# A helical minibinder against an NLA-like E3 ubiquitin ligase

The surface this binder covers is a long, mostly helical face of an NLA-like E3 ubiquitin-protein ligase from malvids. Aromatic and aliphatic side chains lie toward either end, with arginines and lysines between and around them. The binder, a 93-residue miniprotein, lays two helices against this face.

Target: MAKKKQDTVFDPISLTCGHIYCYMCACSAASVNVVDGLKTADPSEKCPLCREVCVYKGSVHLDELSILLKRSCREYWEERRKTDRAGRLQQAKEYWDHRCRSFTGI

Starting binder: NRRIRELQREIRRLRRQLRRLIRRLMRLLAELFRAMRVRRRLRRAGLNHSRAMRRINRTISRIIDQIVFTILQIQDTIFDIAEAEFEIKELLQ

Every structure here is computed, and every verdict on binding comes from a prediction about the interface, not from a measurement. Each mutant is made from the running best, initially the starting design, and compared with it. Mutations are always in the binder.

## S61N

On the binder's second helix, S61 donates or accepts a hydrogen bond at target K93. Asparagine leaves the predicted stability of the complex about where it was, and the mutation is not kept. N61 only grazes target K93 and D97, which suggests that the original hydrogen bond contributes little.

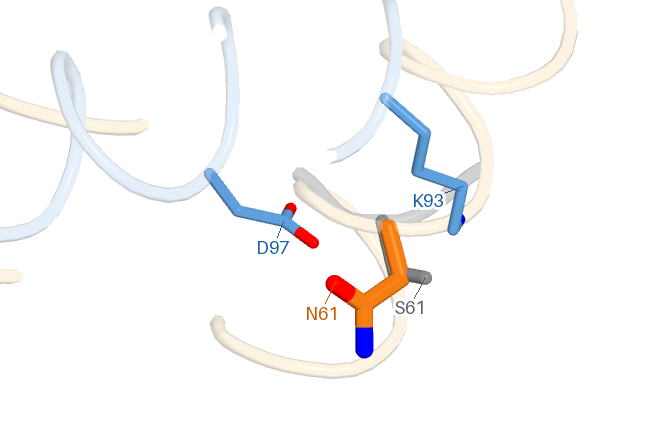
S61N beside target K93 and D97, with the old side chain gray, the new one orange and target residues blue, as in the other close-ups. Only one of the repeated predictions is pictured each time, with dashes for its possible hydrogen bonds; only those that persist from model to model count as bonds in the text.

## F33N and F86W

Binder F33, on the first helix, rests against target F103, while F86, on the second, sits among target E64, I67, L68 and R71. Together the mutations are predicted to destabilize the complex severely. No reliable pose emerges. One swap removes an aromatic contact and the other enlarges a ring, but this mutant cannot separate their effects.

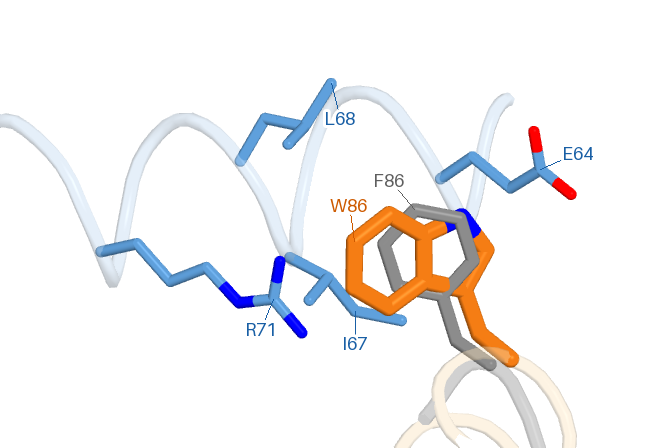
F86W laid onto the earlier design's pose, with target E64, I67, L68 and R71.

## F86W

Here only binder F86 changes, in its niche between target E64, I67, L68 and R71. The prediction is again a large destabilization, with no trustworthy pose. Tryptophan alone is therefore enough to do the damage, probably because its larger ring does not fit where phenylalanine does. The cost of F33N remains unknown.

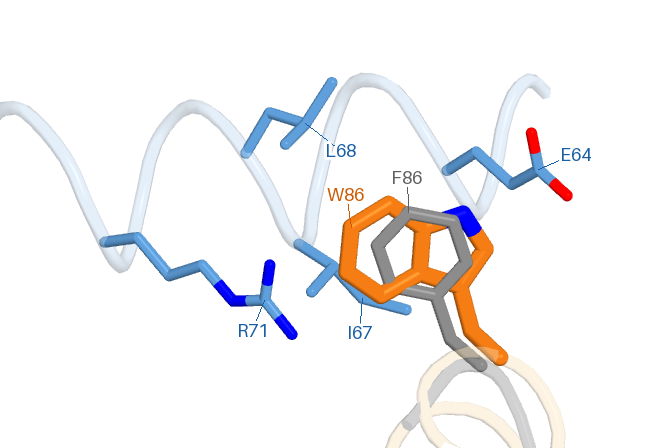
F86W on the earlier design's pose, surrounded by target E64, I67, L68 and R71.

## R37K

R37, on the binder's first helix, only brushes target I106. Lysine is predicted neither to stabilize nor to destabilize the complex appreciably, so the running best stands. K37 makes glancing contact with target F103 and I106. A swap that preserves charge at the rim of an interface plausibly has little to disturb.

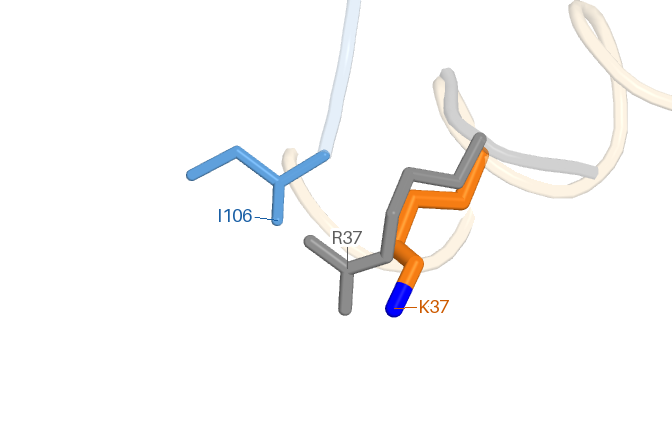
R37K next to target I106.

## F79W and E90L

On the second helix, binder F79 lies against target I67 and W77, and binder E90 forms a salt bridge with target R71. This mutant is predicted to destabilize the complex greatly, and its placement is uncertain. Tryptophan may crowd the hydrophobic patch, and leucine cannot pair with arginine's charge. Either or both could be responsible.

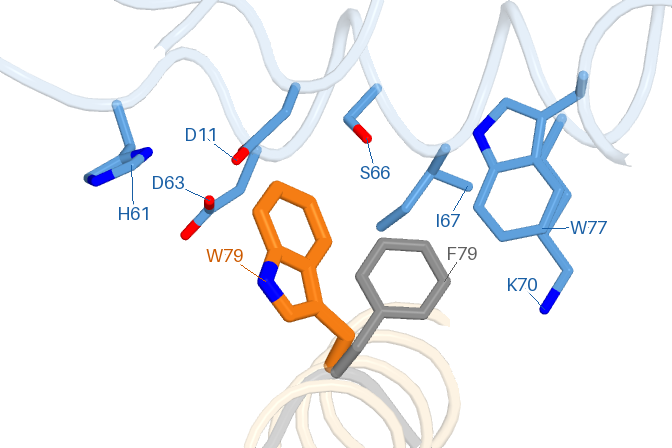
F79W with nearby target residues, including S66, I67, K70 and W77.

## L29W

Binder L29, on the first helix, leans on target W96. Tryptophan here is predicted to destabilize the complex, and leucine stays.

W29 still touches target W96, but binder L32 loses its contact with that ring. Binder R40 also gives up hydrogen bonds to the backbone of target T104 and G105, while binder R43 forms new ones with T104. The bulkier residue seems to nudge the helix into a less favorable position.

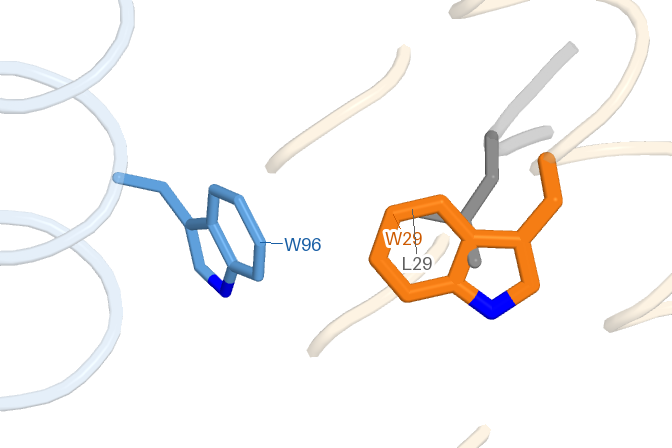
L29W against target W96.

## L32M and I64F

These positions meet target W96 from different binder helices: L32 from the first, where it also touches target C100, and I64 from the second. A large loss of stability is predicted for the complex, and no dependable pose is found. Both replacements are hydrophobic, so shape is the likelier problem, although neither can be singled out.

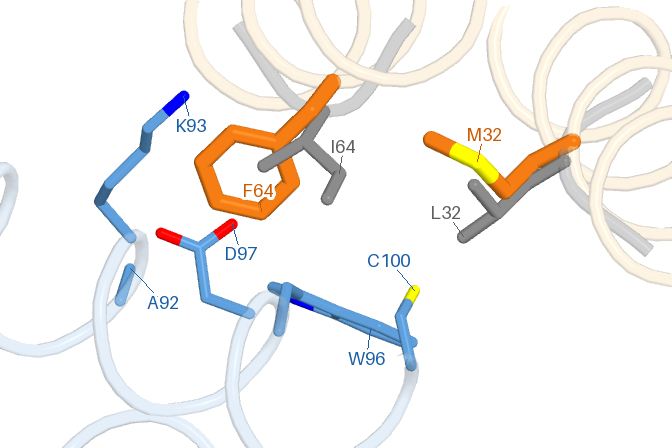
I64F and L32M laid onto the earlier design's pose, near target A92, K93, W96, D97 and C100.

## M36Q and F79Q

Binder M36 fits against target C100 and F103, and binder F79 covers target I67 and W77. The glutamine pair is predicted to destabilize the complex sharply, leaving no convincing arrangement of the chains. Polar amides are generally poor partners for nonpolar surfaces, and here they face such patches at both ends of the site. Their separate costs are unknown.

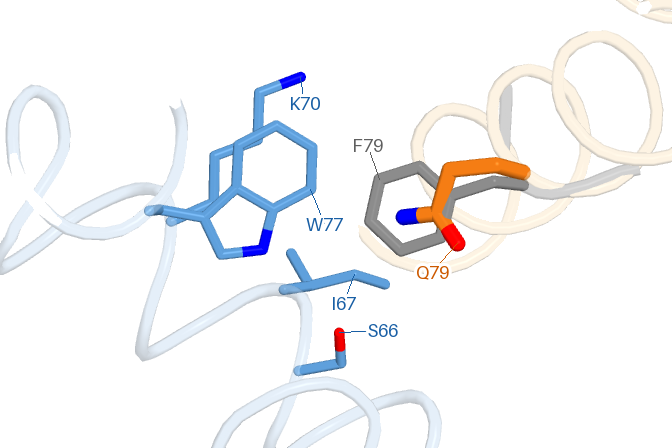
F79Q laid onto the earlier design's pose, with target S66, I67, K70 and W77.

## V68A

Midway along the second helix, binder V68 presses against target L89 and A92. Alanine is predicted to stabilize the complex, and this mutant becomes the running best.

A68 itself only skims target L89, A92 and K93, but its neighbors gain: binder I64 now packs against target K93 and D97, and binder I67 reaches target W96. Hydrogen bonds from binder S61 to target K93 and from binder R40 to the target G105 backbone disappear. The smaller side chain, which also favors helices, may let this stretch settle more snugly.

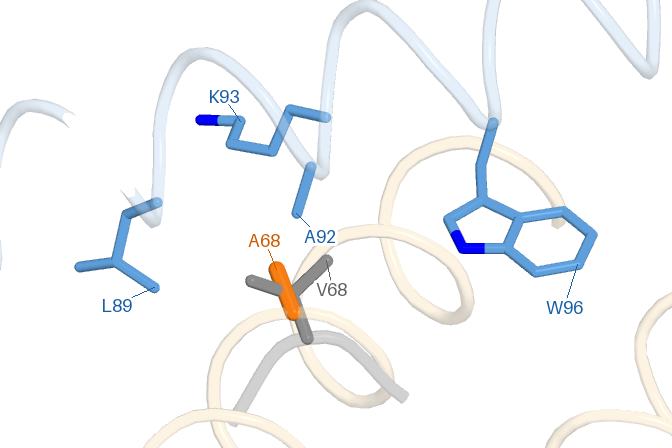
V68A facing target L89, A92, K93 and W96.

## I64R

In the running best, which now carries V68A, binder I64 nestles against target K93, W96 and D97. Arginine is predicted to destabilize the complex heavily, and the binder has no well-defined pose. Although target D97 offers an opposite charge, a long cationic side chain probably fits poorly beside target K93 and sacrifices isoleucine's compact packing.

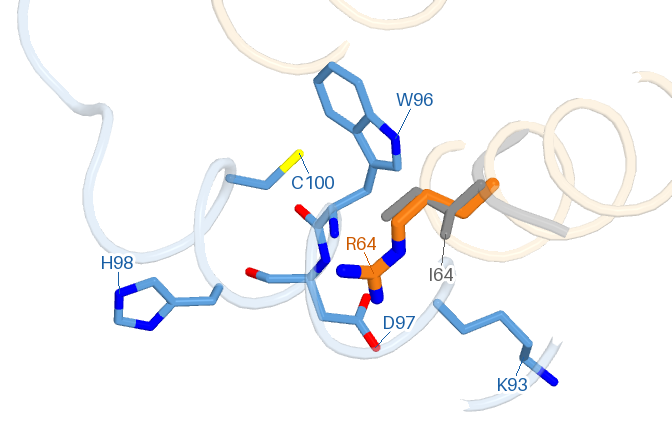
I64R laid onto the earlier design's pose, among target K93, W96, D97, H98 and C100.

## I71M and D76E

On the second helix, binder I71 makes only marginal contact with target W96, while binder D76 forms salt bridges with target R81 and R85. The pair is predicted to stabilize the complex, and both mutations join V68A in the running best.

M71 reaches V35 in a target loop, and E76 keeps the salt bridges, though binder F79 loses a contact with target K70. Methionine's extra reach may add useful packing, or glutamate may meet the arginines more comfortably. Neither is tested alone, so the gain belongs to the pair.

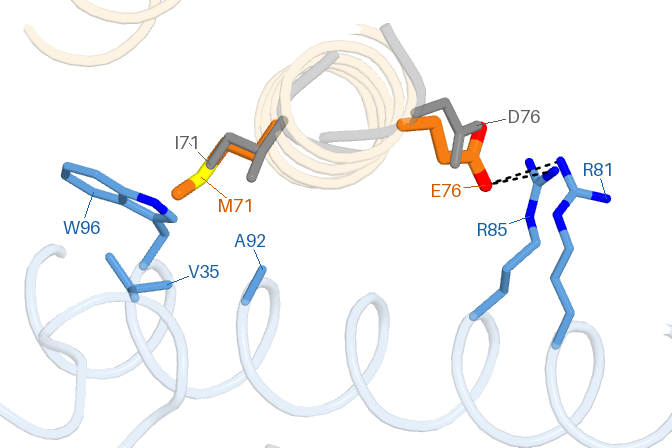
D76E and I71M with target V35, R81, R85, A92 and W96.

## L72E and F79L

Binder L72 lies along target R85, R88 and L89, and binder F79 sits on target I67 and W77. For this combination, the computed effect is a major destabilization. The binder adopts a different pose in which neither new residue holds a consistent target contact. Adding a charge at one packing position and shrinking another could each contribute.

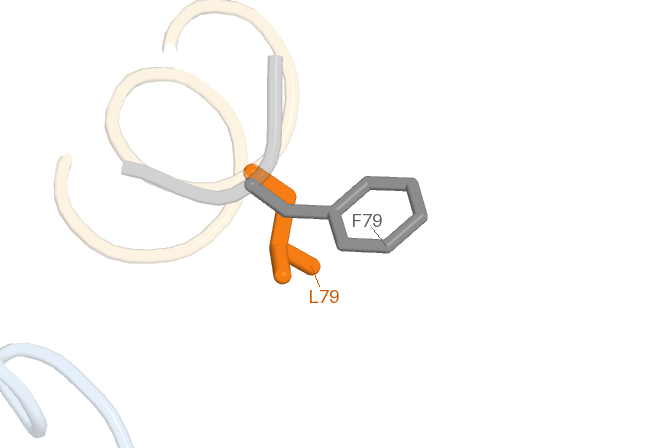
F79L with the old binder laid onto the new pose, where no target residue is close enough to be drawn.

## L72E

This mutant changes only binder L72, which packs against target R85, R88 and L89. By itself, glutamate is predicted to destabilize the complex drastically, and no reliable pose results. Nearby arginines might seem to invite an acid, but leucine probably uses their nonpolar stems, together with target L89, as a hydrophobic surface. This mutation could account for the preceding result without F79L.

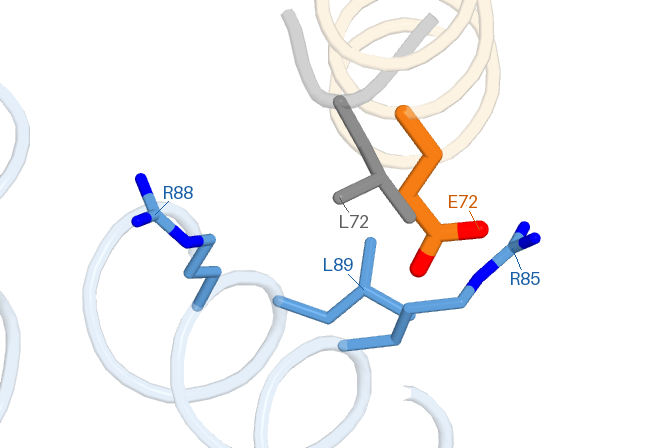
L72E laid onto the earlier design's pose, beside target R85, R88 and L89.

## R40M

By this stage binder R40, on the first helix, has just a faint contact with target F103. Methionine makes essentially no difference to the complex's predicted stability and is not adopted. M40 packs against target T104, and binder R37 gains contact with target F103. Extra contacts at this edge apparently count for little.

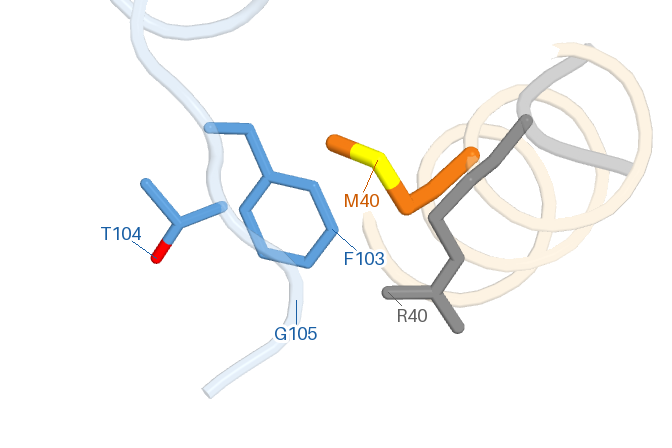
R40M near target F103, T104 and G105.

## L32F

Binder L32 now rests on target C100. With phenylalanine, the complex is predicted to be about as stable as before, so the running best is unchanged. F32 touches both target W96 and C100, while binder R37 picks up target F103 and binder I60 picks up target C100. There seems to be room for a ring, but the added contacts do not translate into a gain.

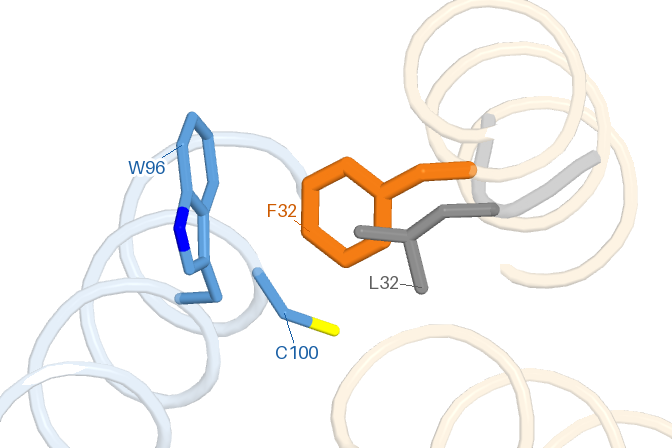
L32F with target W96 and C100.

## Q75F

Binder Q75, on the second helix, lies against target R88. Phenylalanine is predicted to destabilize the complex, and glutamine is retained. F75 contacts target V34, V35, R88, L89 and A92, but the binder shifts to another pose. Accommodating the ring may cost more across the interface than it earns locally.

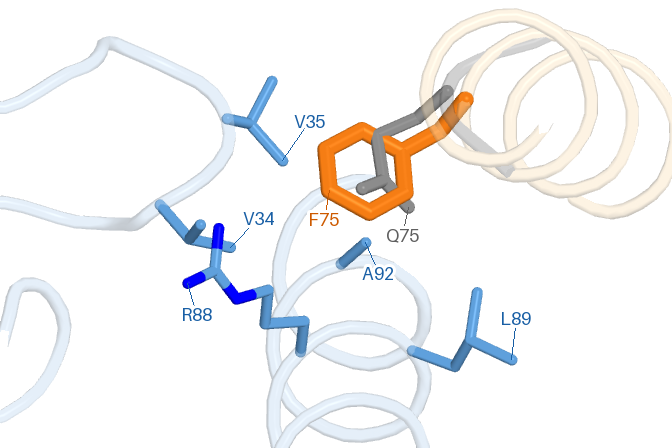
Q75F with the old binder laid onto the new pose, near target V34, V35, R88, L89 and A92.

## L32F and Q75M

Binder L32 touches target C100, and binder Q75 touches target R88. Changing both is predicted to destabilize the complex profoundly. In an altered pose, F32 meets target F103 and M75 meets target A92. Since L32F alone is neutral, suspicion falls on Q75M or on the combination. As with Q75F, a hydrophobic residue at binder position 75 may encourage a poorer placement.

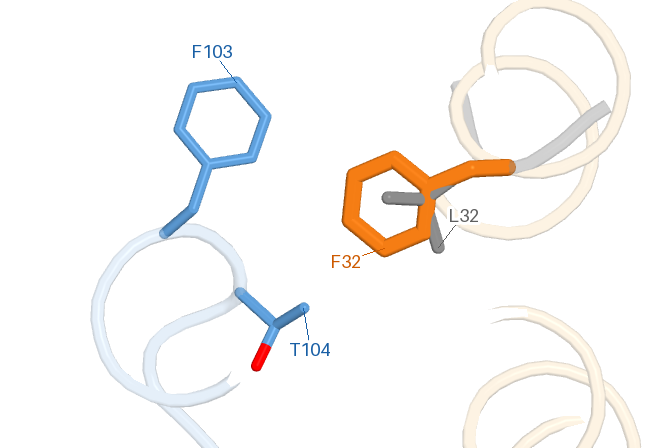
L32F with the old binder laid onto the new pose, beside target F103 and T104.

## The final design

The best design overall carries V68A, I71M and D76E. It is predicted to form a much more stable complex than the starting binder, and its interface is modelled with confidence.

Final binder: NRRIRELQREIRRLRRQLRRLIRRLMRLLAELFRAMRVRRRLRRAGLNHSRAMRRINRTISRIIDQIAFTMLQIQETIFDIAEAEFEIKELLQ

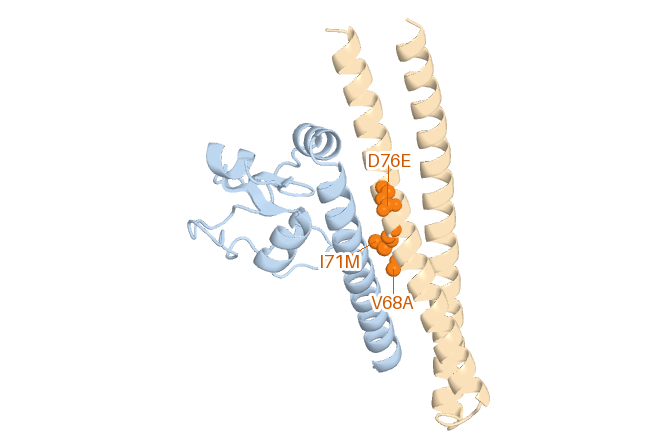
The whole final complex, with the target pale blue, the binder pale orange and side chains that differ from the start as orange spheres.

## What this target wants from a binder

Around target W96, C100 and F103, the predictions favor moderately sized hydrophobic side chains: binder L29, L32, M36, I64 and I67. Binder position 32 tolerates phenylalanine, but tryptophan at 29 and arginine at 64 are best avoided.

In the middle, they favor a small alanine at binder position 68, opposite target L89 and A92, and leucine rather than glutamate at 72. Binder M71, reaching target V35, and E76, pairing with target R81 and R85, are favored together. Glutamine at binder position 75 fares better than the hydrophobic replacements tried.

Around target I67, L68 and W77, the favored design keeps binder F79 and F86. Tryptophan at 86 is strongly disfavored, whereas the evidence for F79, like that for M36, comes only from double mutants. Salt bridges also line the modelled interface, joining binder D65, E83, K89 and E90 to target K93, K70, E64 and R71, respectively, though none is tested alone.

Binder positions 37, 40 and 61 appear more forgiving. Across the site, the predictions favor side chains that fit the existing pose over those that simply add bulk or contacts.